# Fitting a minibinder to a sigma-70 factor

The target is an RNA polymerase sigma-70 factor from Bacteroidota, one of a family of proteins that guide bacterial polymerase to promoters. The site is mostly helical, with two hydrophobic surfaces bordered by charged residues, one N-terminal and one C-terminal.

Target sequence: MSYSDSEVIDGIKIGNLKIFEQLFRDYYKQLCDFANRYLQSMDSAEEVVQDIFYNIWKKRNEINIKSSLKSYLYTSVKNNCLQQIRVHNLDLKYENYYKSHYNDESINPADELKAKELNERITQALNSLPEKCRQIFEMSRYDGLKYHEIANKLSISIKTVEANMGKALKHFRIYLKDYAEAI

The starting binder, 64 residues with three helices: DDDGSVSFEFLVFFTKIVVKKIVKEEGGNSPKAKKKEKNLEKIALKLLLFFDGDDFFRRFFLRV

This is the structural model for those sequences.
């Protein structure tokens, strides 16, 4: 599925995540390799490239690319790499000051309560599903089996697997509604 | 499985990126921010398991 530059840009502007995924898949590795030439660290290179894609998505409504998409991406990565190098040199100058003044060890108790409540609600939702439905859901999402693999293992049709997954996902949508909005 | 759908693997990967960047924008690189990042990532990825990918996309990524 090949898109022209204008199709990609327009799709991103309207929030088309499939087009954004394709852009990511087309460029991620080559941009990381390019950034690595500057940073000599693949971890840092991946950080730069991830920043570029995050900002493209976040600012998608304001996107105004005048050059080719490839040229825009490579220029953005180069500029970010140079900025990272400049910030690193500054951080080395002030590193000792920040080390002596930072000592925050606590986790927000409200965040821990939400995580515990979510786990309890998931357990309740799983236990309230019919056993076959729960089994199929767990085979798909926890064991990573494709629908045809599940159908073969349980000696049922693919349509039956799909129906049980649909039932499970509808059930979780109701049971976990409040936690989806809390993100 | 159908056409037009974003892959689950990409949703997992990009969710991690978005959570990391949101937390960094709010709290920088402090140890407290890193703990918040890990906790929020766990919650988001668990919700991704239990929601349809399109439903999760609308609730999470369009809010960014």
């Amino acid at each position: 599925m090949s898109y022209s530059d204008s199709e990609v840009i327009d799709g991103i502007k309207i929030g088309n995540l499939k087009i954004f995924e394709q852009l990511f898949r087309d460029y991620y590795k080559q941009l990381c390799d390019f950034a690595n030439r500057y940073l000599q660290s693949m971890d840092s290179a991946e950080e730069v490239v991830q920043d570029i894609f995050y900002n493209i998505w976040k600012k998608r409504n304001e996107i105004n690319i005048k050059s080719s998409l490839k040229s825009y991406l490579y220029t953005s990565v180069k500029n970010n790499c140079l900025q990272q190098i400049r910030v690193h040199n500054l951080d080395l100058k002030y590193e000792n000051y920040y080390k002596s003044h930072y000592n925050d060890e606590s986790i927000n108790p409200a965040d821990e309560l939400k995580a515990k409540e979510l786990n309890e609600r998931i357990t309740q939702a799983l236990n309230s599903l019919p056993e076959k439905c729960r089994q199929i859901f767990e085979m798909s999402r926890y064991d990573g089996l494709k629908y045809h693999e599940i159908a073969n293992k349980l000696s049922i049709s693919i349509k039956t697997v799909e129906a049980n997954m649909g039932k499970a996902l509808k059930h979780f949508r109701i049971y976990l509604k409040d936690y989806a909005e809390a993100i | 499985d159908d056409d037009g759908s974003v892959s689950f693997e990409f949703l997992v990967f990009f969710t991690k990126i978005v959570v990391k960047k949101i937390v960094k924008e709010e709290g920088g690189n402090s140890p407290k921010a890193k703990k918040k990042e890990k906790n929020l990532e766990k919650i988001a990825l668990k919700l991704l398991l239990f929601f349809d990918g399109d439903d999760f996309f609308r609730r999470f990524f369009l809010r960014v």

All structures and binding outcomes here are computed predictions, and none has been measured. Changes always refer to the binder, and the starting design serves as the first lead.

## Binder loops and the target's acidic edge

The predicted affinity of F51L+V64L roughly equals that of the starting design. Binder F51 rests against target R173, L176 and A180, while leucine keeps only R173. Binder V64 meets target Y54, W57 and K58, while leucine keeps only W57. New contacts along binder helix 2 may offset these losses. Neither change is kept.

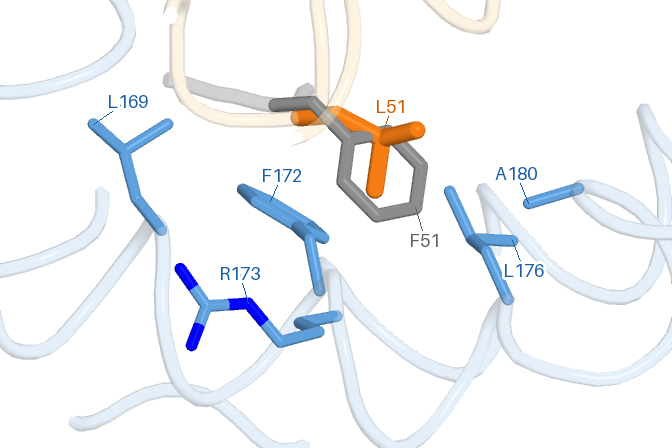
F51L near target R173, L176 and A180, with the old side chain gray, the new one orange and target residues blue. Throughout, dashed lines are the polar contacts of just the one model drawn; only those that persist from model to model count as bonds in the text.

Once K21R+A44L is introduced, the modelled interaction strengthens. Arginine preserves lysine's salt bridges to target E47 and D51, adds a hydrogen bond to the E47 backbone and reaches Q50. Leucine settles against target I183, which alanine only grazes. Either the broader polar group or the larger hydrophobic one could be responsible, and both carry forward.

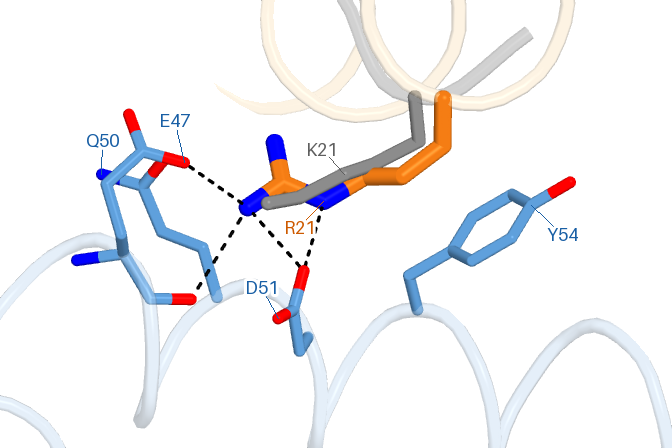
K21R among target E47, Q50, D51 and Y54.

For F51M, the prediction is binding about level with the current lead. Methionine gives up the ring's contacts with target R173 and L176, keeps A180 and gains a hydrogen bond from its backbone to R141. The trade appears even, and phenylalanine stays.

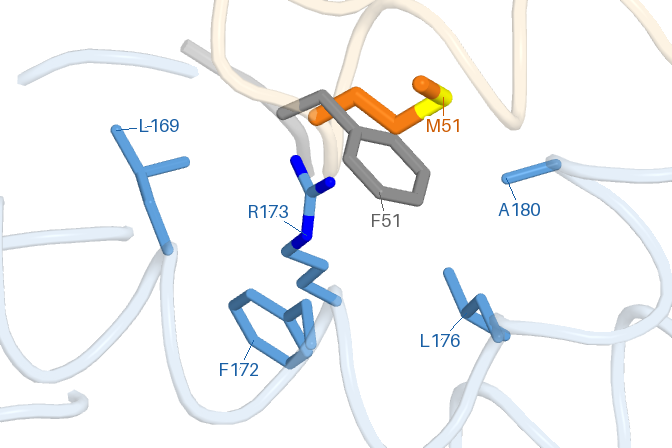
F51M beside target R173, L176 and A180.

In the modelled complex, R21H+F51W binds less favorably than the current lead. Histidine, shorter and mostly neutral, hydrogen-bonds to target D51 but loses both salt bridges, and binder E25 lets go of target Y54. Tryptophan retains phenylalanine's partners and adds target K177. The lost charge is a plausible cause, though this discarded pair cannot isolate it.

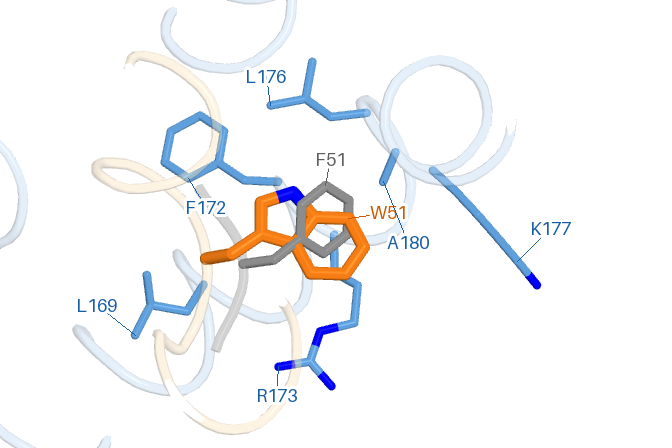
F51W with target R173, L176, K177 and A180.

## Around the rim

The G4D candidate is expected to leave the binder about as able to bind as before. Glycine and aspartate alike merely brush target K18, so the opposite charges yield no salt bridge. The current lead stands.

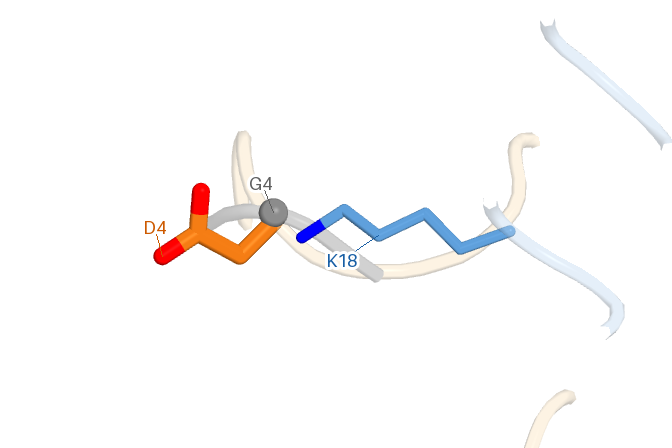
G4D near target K18.

P31V should, by prediction, bind much as the current lead does. At the start of binder helix 2, proline skims target Y102, whereas valine skims D104 and E105. Binder K35 gains a hydrogen bond to the target's E105 backbone without evident benefit, and proline remains.

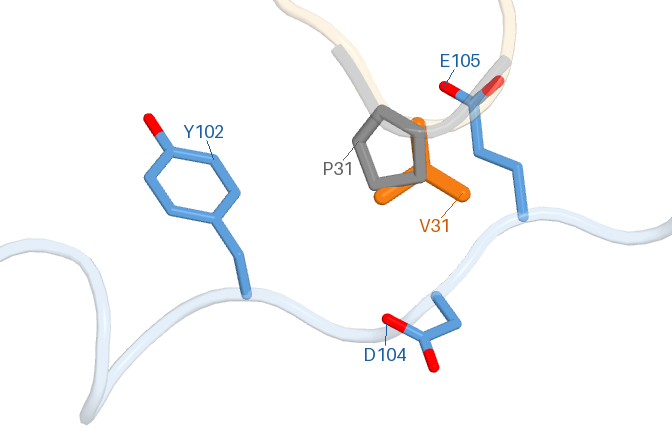
P31V alongside target Y102, D104 and E105.

The computed affinity with D52V about matches the current lead's. This loop position exchanges a glancing contact with target L169 for one with R173. Binder F56 gains target A180 and I183, but binder D55 loses its salt bridge to target R173, and binder F57 leaves target L17 and W57. The change is set aside.

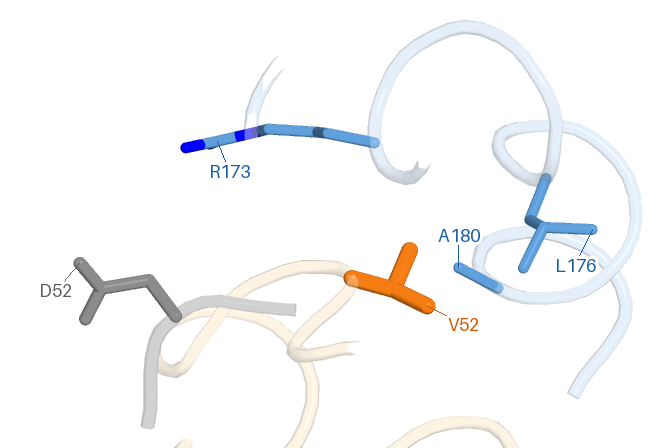
D52V near target R173, L176 and A180, with the old binder laid onto the new pose.

## Along binder helices 1 and 2

With I17S in place, the predicted interaction weakens. Isoleucine lies against target F24 and Q50, while serine reaches only Q50, and the salt bridge from binder K20 to target E47 disappears. A small polar group probably covers this partly aromatic surface poorly, and isoleucine is retained.

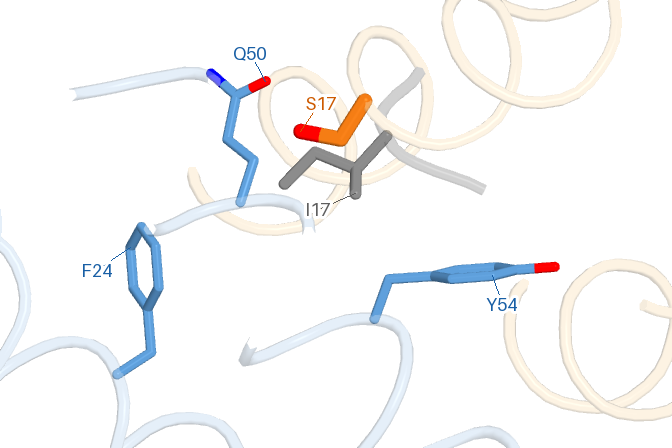
I17S facing target F24, Q50 and Y54.

For K42E, the computed verdict is improved binding. Lysine has no steady partner, glutamate lightly touches target N119, and binder L47 gains contact with target L176. Those small differences explain little, although an acid might ease repulsion within this lysine-rich helix. This candidate becomes the current lead.

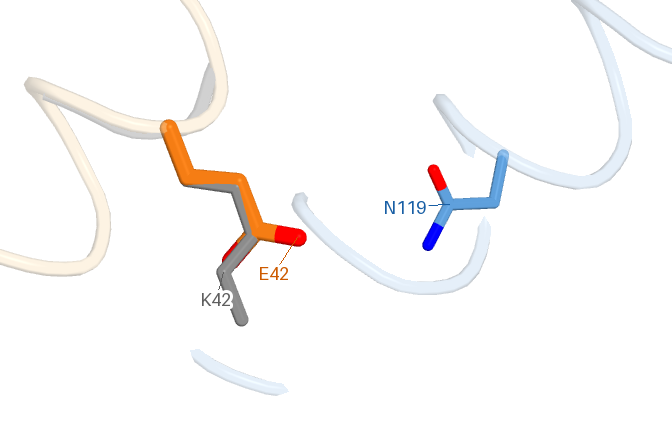
K42E next to target N119.

Modelled with the target, R21M binds less favorably than the current lead. Methionine still leans on target Y54 but forfeits Q50, the hydrogen bond to E47 and the salt bridges to E47 and D51. As the histidine candidate also suggests, this acidic patch seems to need a positive partner. Arginine stays.

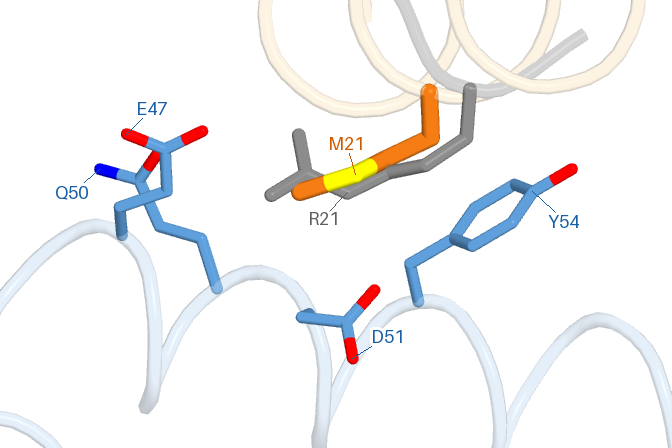
R21M among target E47, Q50, D51 and Y54.

## The turn into binder helix 3

F51M, tried on a lead that now carries E42, is predicted to leave the binder better able to bind. Again methionine sheds target R173 and L176, holds A180 and makes a backbone hydrogen bond to R141. This time binder K36 also gains a salt bridge to target D111, and binder N39 bonds to the target's A115 backbone. The change is kept, and its differing outcomes suggest that its value depends on the surrounding design.

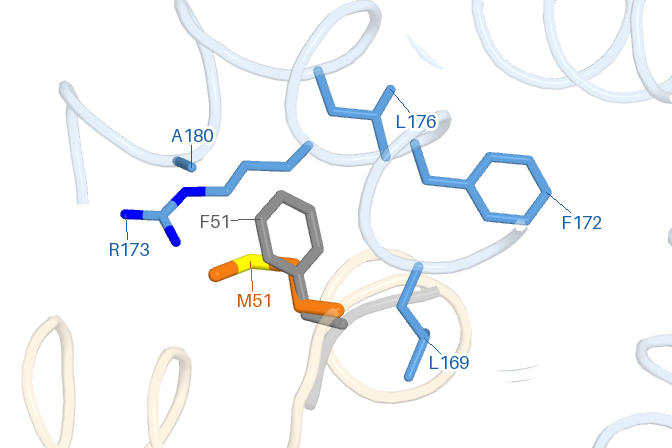
F51M with target F172, R173, L176 and A180.

The G53K candidate is expected to bind more avidly than the current lead. Neither residue has a steady target contact. Binder L49 gains target Y142, while salt bridges to target D111 and R173 are lost, so the contacts offer no clear explanation. Lysine may steady helix 3 better than flexible glycine does, and it carries forward.

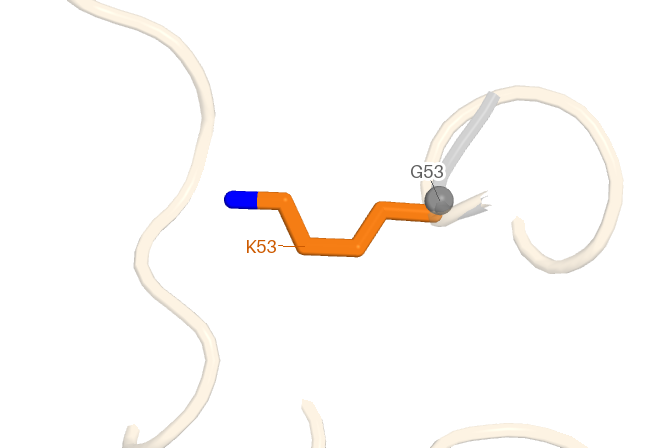
G53K, with no target residue close enough to draw.

## The target's middle stretch and N-terminal face

K32E+N39K confers about the same predicted affinity as the current lead. Binder K32 rests on target E105, whereas glutamate sits near the like charge of target D104. Binder position 39 stays peripheral, grazing target E112 and A115 before and only A115 afterward. Neither change is adopted.

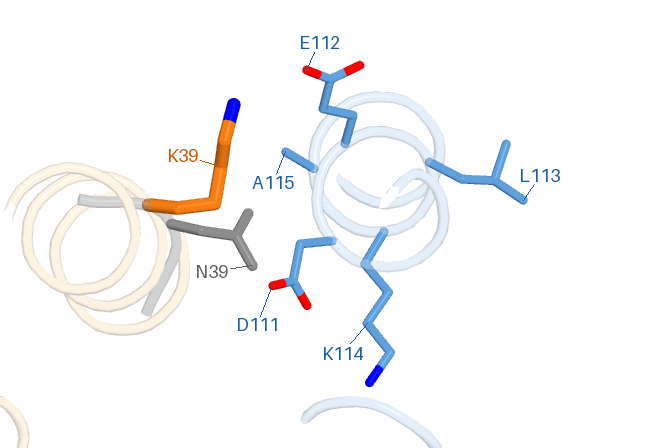
N39K near target D111, E112 and A115.

When G4D is introduced into this later lead, the modelled interaction persists essentially unaltered. Both residues again make only passing contact with target K18, and glycine stays.

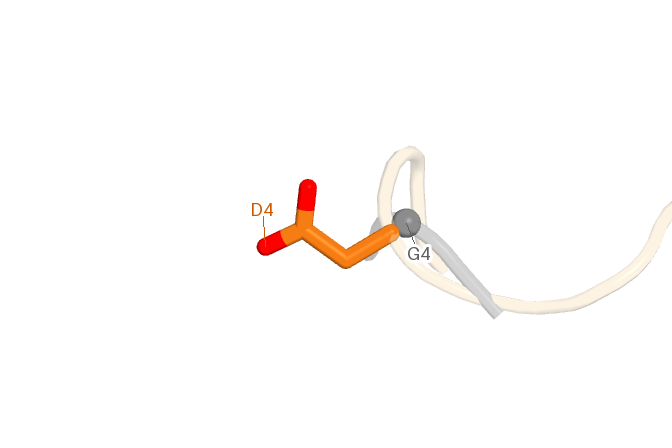
G4D, with no target residue near enough to be shown.

For F57S+V64L, the prediction is stronger binding than the current lead's. Serine surrenders phenylalanine's contact with target W57 and only brushes L17. Leucine keeps valine's contact with target W57 and its backbone hydrogen bond to R60, but loses K58. Meanwhile, binder L62 settles onto target G15 and W57, so removing the ring may let neighbors repack. Both changes are kept, though neither can be credited alone.

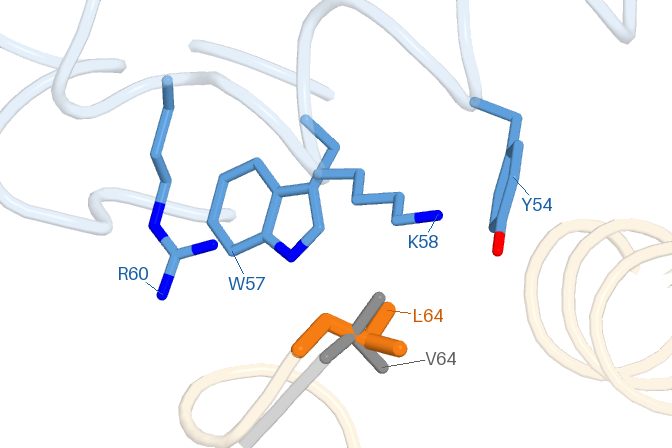
V64L beside target Y54, W57, K58 and R60.

## The whole interface

The best design carries K21R+K42E+A44L+F51M+G53K+F57S+V64L. It is predicted to bind far better than the start, with a confidently modelled interface.

Its sequence: DDDGSVSFEFLVFFTKIVVKRIVKEEGGNSPKAKKKEKNLEEILLKLLLFMDKDDFSRRFFLRL

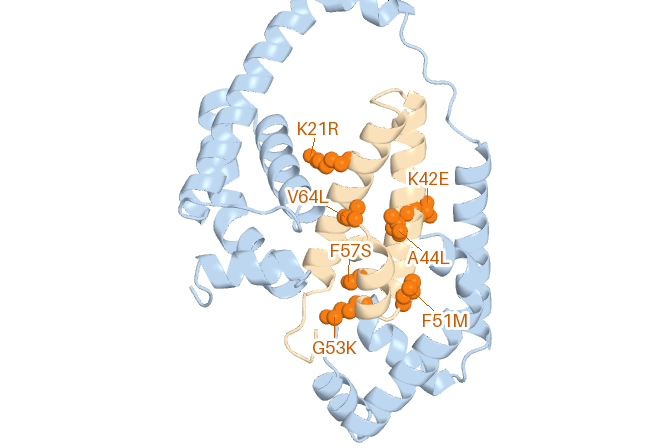
The final complex, with the target pale blue, the binder pale orange and side chains that differ from the start as orange spheres.

On the target's N-terminal face, the predictions favor hydrophobic bulk at binder position 17 and a long, positive side chain at 21, facing target E47 and D51. Binder F10, F13, F14 and F61 cover the target's aromatic surface around F20, F24, Y28 and W57, though none is varied here.

On the C-terminal face, binder I43, L47 and F50, also untested, supply hydrophobic contacts. The favored design adds leucine at binder position 44, glutamate at 42, lysine at 53 and, in that setting, methionine at 51. Serine at 57 and leucine at 64 are supported only as a pair.

The predictions argue against a small polar residue at binder position 17 or losing the charge at 21, and show little return from the changes tried at 4, 31, 32, 39 and 52.